Nanobody recognition of a ribonuclease P protein

The protein component of ribonuclease P from Burkholderiaceae posed a mixed chemical problem. At the site examined here, a helix end, strands and loops placed nonpolar side chains among charged groups and exposed backbone. A binder had to cover the former while compensating the latter for any water it displaced.

Target sequence: MRVAPKVAKDSQCNELKSARIQALLRTRSISSEAWAVYADSKERGNLDLGLAIAKKLAKRAVDRNRLKRAARELARKGSLGNFSELVVRLKQPVGRSTHGRLRNFEYQQLKAQLQGLIS

Starting nanobody: QVQLQESGGGLVQPGGSLRLSCAASGFTFSYHEMYWVRQAPEKGLEWVSTISHNGNEIYYKDSVKGRFTVSRDNAKNTLYLQMNSLKPEDAAQYYCAKPSLFFSGDELLPRFEFYRGQGTQVTVSS

Folding the sequences together gives this model.
């Protein structure tokens, strides 16, 4: 049984540069139905986070921004005492049954999936 | 919390078969890819197989390909490994695994880690 890591309330994540995101996307990931997560190590620094939420999968900017905020919050809360590079990629369209709109029930399911990958 | 419980191991002769099961709880099983891994005495953990969340993408370590079959029943929250044509080199403690990033107090970096159960022992002897 593992002791849950303490959540760092003041931790921050930096944005990965586009070239680094593309490099990580070519490496091994872990996946859920809706998400793939790519990670690499670095010797020091804050968490560097890349968000790959393609417009073709989440067509509304408000929905993309909502998912990006959730991913940043989950990455920050993931007890990131260690430093790393992380890319979070959406794998499937949002709003399949809601005319392309990300509604709250689906949003909570997407959050739960991502939480299950990074906690 | 994530809980995984393996079963179905035992003693078989070379060429024999076993079917391992893994009962999963504490997470939505149907959302997540799953692994089988194994550990022989005095060796590290060795990846055996991966199965996607819906079972449509399946991968095997080369040495077990054609002999092992991974499957899942999402309605029963259960992962399976059918092992045929067992060889002495397959003897190990077998674990089902849910990959995730997580941190411990002694780890410096996040990495792909996994939750696993207690394992189930597979012994192959003539």
């Amino acid at each position: 049984m593992r002791v849950a890591p303490k959540v760092a309330k003041d931790s921050q994540c930096n944005e990965l540069k586009s070239a680094r995101i593309q490099a990580l996307l070519r490496t091994r990931s872990i996946s859920s139905e809706a998400w793939a997560v790519y990670a690499d190590s670095k010797e020091r620094g804050n968490l560097d986070l890349g968000l790959a939420i393609a417009k073709k999968l989440a067509k509304r900017a408000v929905d993309r921004n909502r998912l990006k905020r959730a991913a940043r919050e989950l990455a920050r809360k993931g007890s990131l005492g260690n430093f790393s590079e992380l890319v979070v990629r959406l794998k499937q369209p949002v709003g399949r049954s809601t005319h392309g709109r990300l509604r709250n029930f689906e949003y909570q399911q997407l959050k739960a999936q991502l939480q299950g990958l990074i906690s | 919390q994530v809980q995984l419980q393996e079963s179905g191991g035992g003693l078989v002769q070379p060429g024999g078969s076993l079917r391992l099961s893994c009962a999963a709880s504490g997470f939505t099983f149907s959302y997540h890819e799953m692994y089988w891994v194994r550990q022989a005495p005095e060796k590290g953990l060795e990846w055996v197989s991966t199965i996607s969340h819906n079972g449509n993408e399946i991968y095997y370590k080369d040495s077990v390909k054609g002999r092992f079959t991974v499957s899942r029943d999402n309605a029963k929250n259960t992962l399976y490994l059918q092992m045929n044509s067992l060889k002495p080199e397959d003897a190990a403690q077998y674990y089902c695994a849910k990959p995730s990033l997580f941190f411990s107090g002694d780890e410096l970096l996040p990495r792909f880690e996994f939750y696993r159960g207690q394992g189930t022992q597979v012994t192959v002897s003539s």

None of these binders was made or assayed; all structures and outcomes were computed. Numbering runs sequentially along each chain, not by an antibody scheme, and residues belong to the nanobody unless labelled as the target's. Each design was built on the best one so far, called the parent sequence, and compared with it.

1. S100->D replaced a CDR3 serine that hydrogen-bonded to the backbone of target L117 and S119. The change was predicted to hurt binding severely and was dropped. No reliable binding geometry emerged. A carboxylate cannot donate a hydrogen bond as a hydroxyl can, and was probably ill suited to the carbonyls at a helix end.

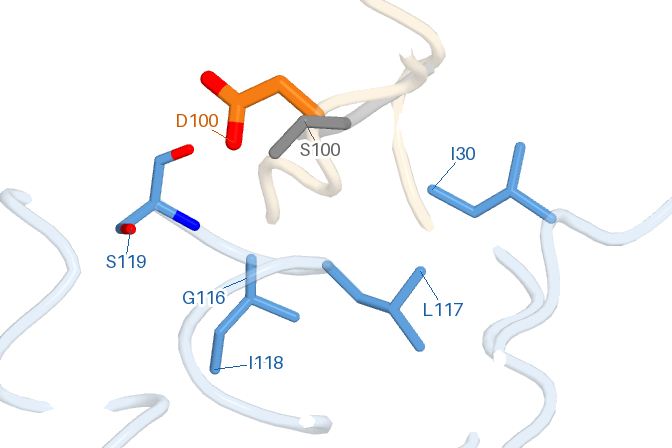
S100->D overlaid on the parent pose near target G116 through S119, with the old side chain gray, the new one orange and target residues blue. Throughout, dashed lines are the polar contacts of just the one model drawn; a bond that most other predictions lack is treated as absent in the text.

2. H32->F altered a CDR1 residue lying against target helix residues Q113, G116 and L117. Predicted binding improved greatly, and this design became the parent sequence. F32 kept those neighbours and added target S32, although some contacts elsewhere lapsed, including the hydrogen bond from Y31 to target Q109. A nonpolar ring probably covered the glycine and leucine surface at a lower desolvation cost than histidine.

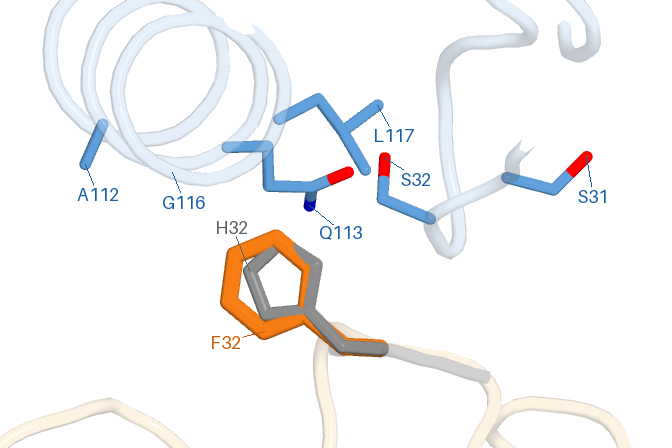
H32->F among target S32, Q113, G116 and L117.

3. Y31->H/H53->R changed two neighbours of target E33. Y31 paired with its backbone and touched target Q113, while H53 in CDR2 rested against it. The modelled interface was far less stable, and the parent sequence stood. The nanobody could not be placed with confidence, despite the apparent appeal of arginine beside glutamate, and neither substitution could be blamed alone.

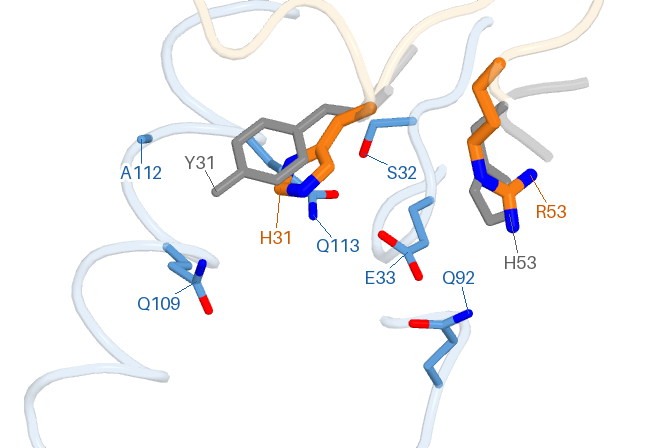
Y31->H/H53->R near target S32, E33, Q109 and Q113.

4. R111->N shortened a CDR3 residue that had no persistent target contact. The change was about neutral for predicted binding and was not kept. N111 hydrogen-bonded to target D40 and the backbone of target A39. Meanwhile L101 gained target I118 and L109 lost target S41. The new hydrogen bonds may only have repaid those surrendered to water.

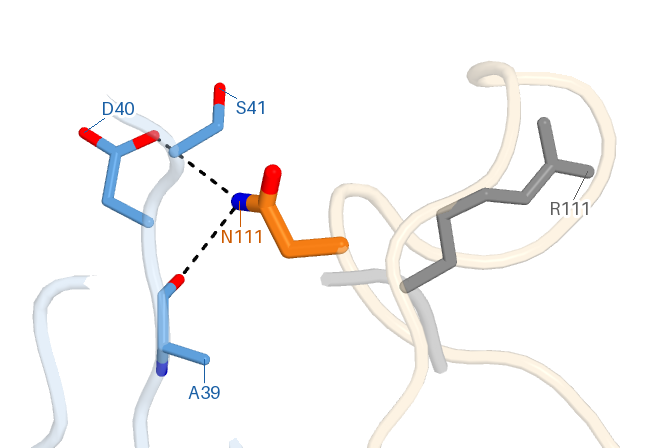
R111->N beside target A39, D40 and S41.

5. Y31->R/H53->A/F103->V removed three rings. Y31 and H53 had met target E33, and F103 had lain along target S79, L80 and G81. Computed binding worsened sharply, and the substitutions were discarded. No dependable complex formed in the model. As in design 3, disturbing positions 31 and 53 together was a possible cause.

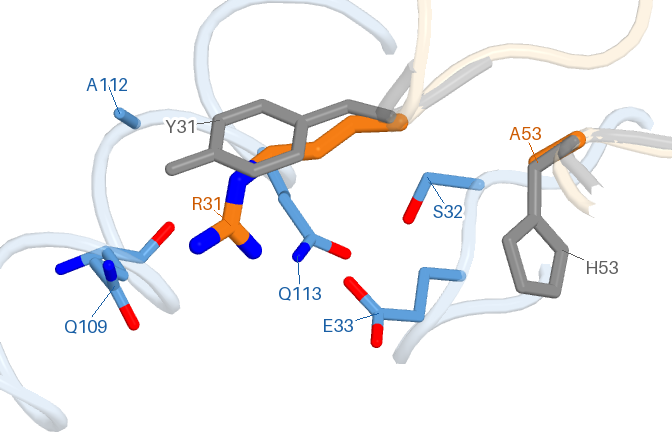
Y31->R/H53->A overlaid on the parent pose near target E33 and Q113.

6. E33->L/L101->D/L108->V spanned CDR1 and CDR3. Nanobody E33 had hydrogen-bonded to the backbone of target S31, L101 had touched target A39 and L80 while pairing with the backbone of target L117, and L108 had touched target F83. The interface was predicted to be much less stable, so the parent sequence remained. The binding geometry became uncertain. Burying a charge at 101 or losing a hydrogen-bonding side chain at 33 could each have contributed.

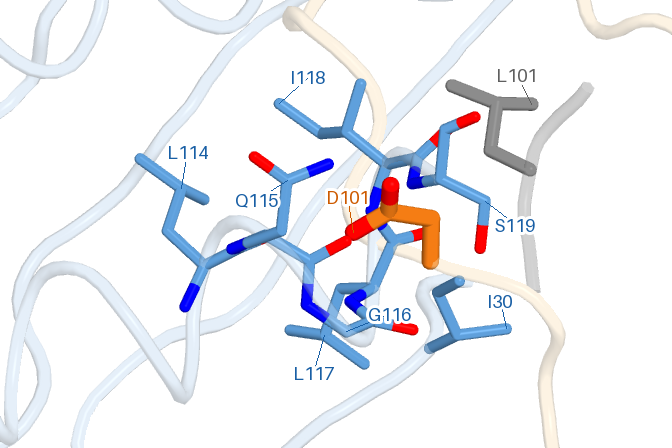
L101->D overlaid on the parent pose near target I30, L117 and I118.

7. F102->R/S104->P/E113->S changed three CDR3 residues, of which only F102 grazed the target, at S79 and L80. The combination helped predicted binding and was carried forward. R102 merely brushed target S79, but S100 bonded to the backbone of target S119, L101 reached target I118, and R111 formed a salt bridge with target D40. F103 and L109 lost contacts. The benefit was plausibly indirect, arising from loop shape or charge.

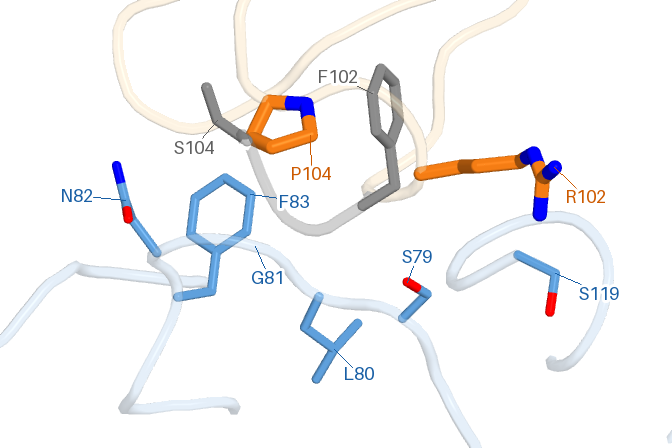
F102->R/S104->P near target S79 through F83 and S119.

8. Y31->D/F32->W placed an acid where tyrosine had met target E33 and Q113, and enlarged the ring lying against target S32, Q113, G116 and L117. Predicted binding deteriorated greatly, and the pair was rejected. No trustworthy placement resulted. Repulsion from target E33 and crowding against the helix were both possible explanations.

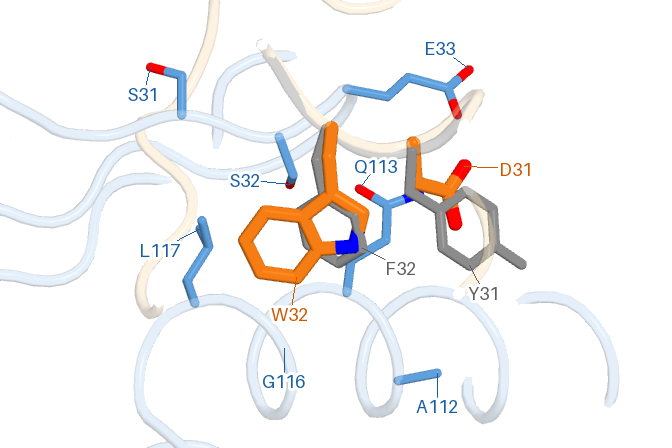
Y31->D/F32->W overlaid on the parent pose near target E33, Q113, G116 and L117.

9. P104->G/R111->G removed a proline with no lasting target contact and an arginine that touched target A39 and formed the salt bridge with target D40. The modelled interface was about as stable as before, and the parent sequence was retained. Neither glycine engaged the target, suggesting that neither the proline nor the salt bridge was essential.

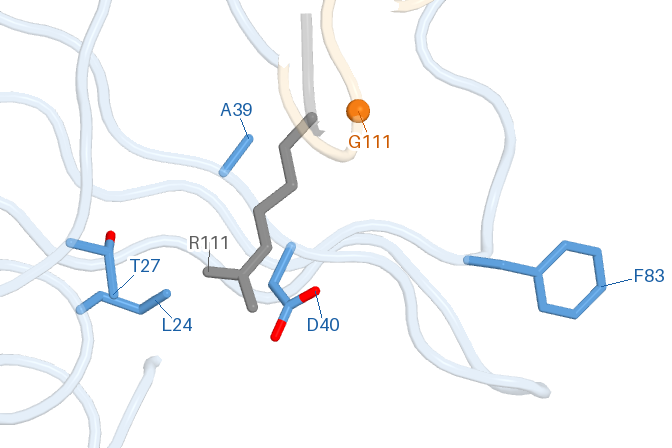
R111->G near target A39, D40 and F83.

10. F112->Y added a hydroxyl to a CDR3 ring resting on target R28, S29 and I30. The change was roughly neutral for computed binding and was not adopted. Y112 touched target I30 and A39 and hydrogen-bonded to the backbone of target R28 and A39. Either ring apparently served, with the hydroxyl perhaps just covering its own desolvation cost.

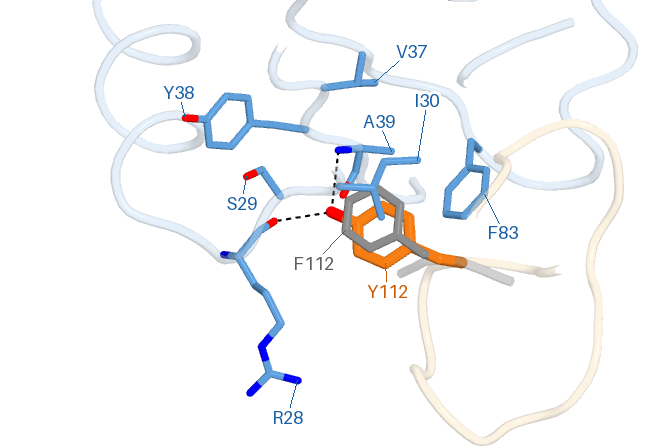
F112->Y among target R28, S29, I30 and A39.

11. R111->Y exchanged the arginine beside target A39 and D40 for an uncharged ring. Predicted binding held, and the parent sequence was unchanged. Y111 lay along target A39, D40 and S41, hydrogen-bonding to the latter two, while F112 lost target R28. Position 111 again seemed tolerant of very different chemistry.

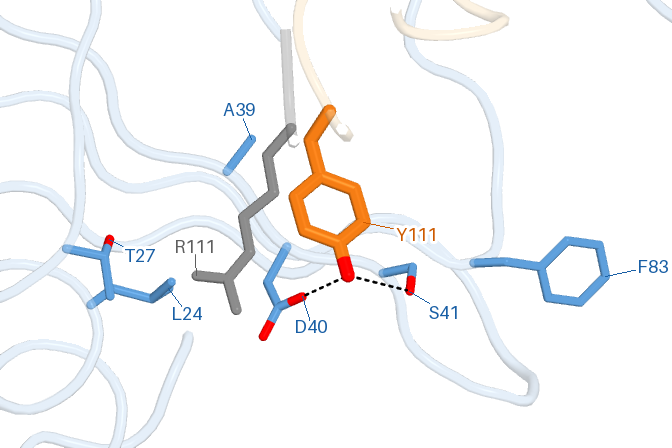
R111->Y beside target A39, D40 and S41.

12. F103->G/R111->N removed a ring that by now had no regular target contact and replaced the arginine paired with target D40. The interface was predicted to be more stable, and this design became the parent sequence. G103 made no steady contact, while N111 hydrogen-bonded to target S41 and the backbone of target A39. R102 gained backbone pairing with target I118, Y115 reached target S119, and F112 lost target R28. Since R111->N alone had been neutral in an earlier parent, glycine may have let the loop settle, alone or together with asparagine.

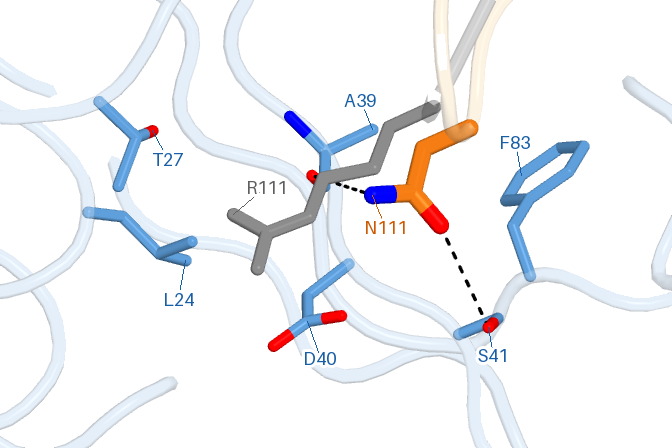
R111->N near target A39, D40, S41 and F83.

13. E33->M/L101->D replaced a glutamate that touched target I30 and bonded to the backbone of target S31, and a leucine that touched target L86 and I118 and paired with the backbone of target L117. The change badly hurt predicted binding and was dropped. The model offered no convincing arrangement. L101->D was shared with design 6, making a buried charge suspect, although it was never tried alone.

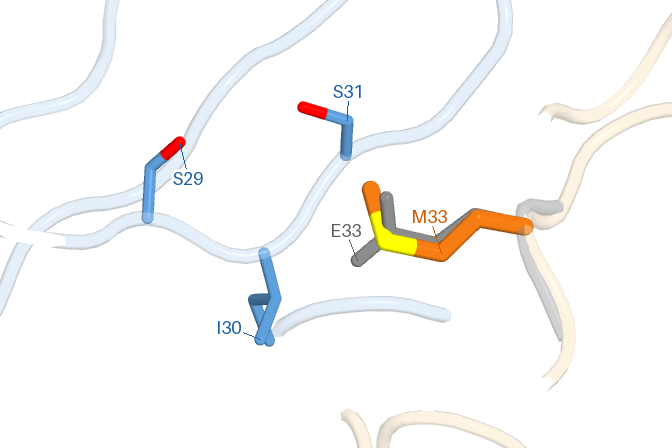
E33->M overlaid on the parent pose beside target S29, I30 and S31.

14. P99->F/R102->F/F112->V redistributed the rings of CDR3. P99 had touched target I30, R102 had met target S79 and I118, and F112 had covered target S29, I30 and V37 through A39. Computed binding worsened greatly, and the parent sequence stayed. F99 still touched target I30 and F102 added contacts, including target G78 and F83, but V112 only grazed target I30. L101 shifted partners, and S100 lost its bond to target S119. The new nonpolar contacts apparently could not offset losing the ring at 112, the proline's constraint, or both.

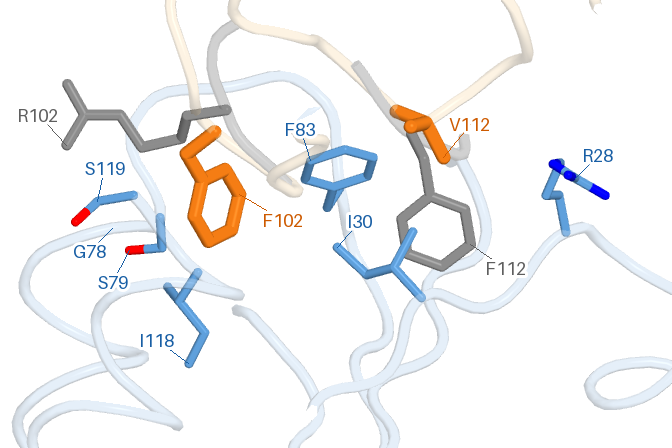
R102->F/F112->V near target I30, G78, S79, F83 and I118.

15. F32->Q/N111->Y replaced the ring against target S32, Q113, G116 and L117, and the asparagine beside target A39 through S41. The modelled interface was less stable, and the pair was not kept. Q32 hydrogen-bonded to the backbone of target S31 but left the helix, whereas Y111 kept the asparagine's neighbours. Because tyrosine had been tolerated at 111, lost packing at 32 was the likelier cause.

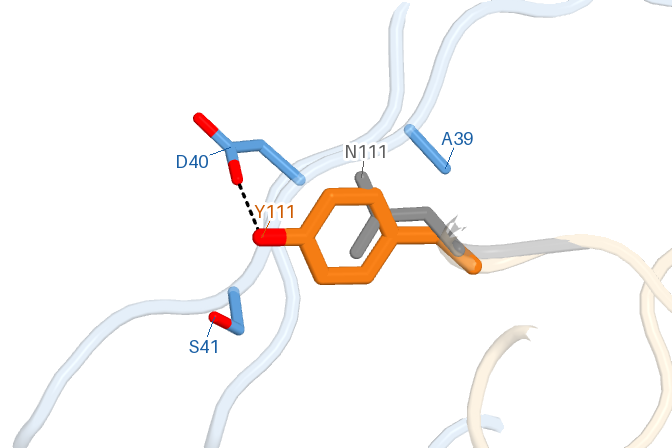
N111->Y beside target A39, D40 and S41.

The best of the series was design 12, which carried H32->F/F102->R/F103->G/S104->P/R111->N/E113->S. Its interface was confidently modelled, and its predicted binding was far better than that of the starting nanobody.

Final sequence: QVQLQESGGGLVQPGGSLRLSCAASGFTFSYFEMYWVRQAPEKGLEWVSTISHNGNEIYYKDSVKGRFTVSRDNAKNTLYLQMNSLKPEDAAQYYCAKPSLRGPGDELLPNFSFYRGQGTQVTVSS

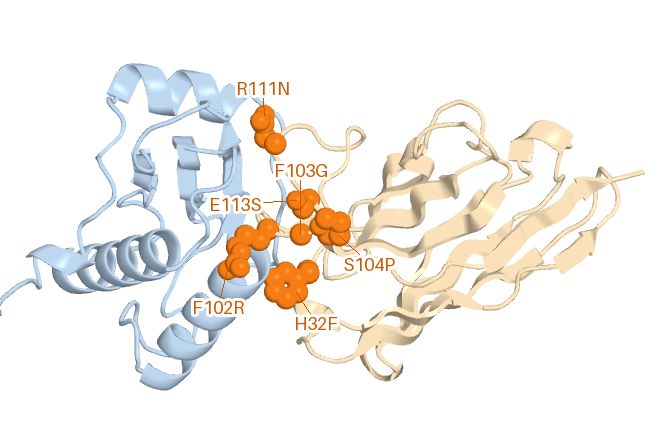
The final complex, with the target pale blue, the nanobody pale orange and side chains differing from the start as orange spheres.

The predictions favored nonpolar packing framed by hydrogen bonds to the target backbone. The clearest preferences were phenylalanine at 32 against the target helix, and serine over aspartate at 100 near its end. Combined substitutions pointed less directly to leucine at 101 beside target L86 and I118, an aromatic ring at 112 over target I30 and the adjoining strand, glutamate at 33 for the backbone of target S31, and Y31 with H53 around target E33. Positions 104 and 111 tolerated variety, and 103 needed no side chain in the final loop. The predictions argued against acids at 100 or 101, against giving up the rings at 32 or 112, and against expecting extra peripheral hydrogen bonds alone to strengthen binding.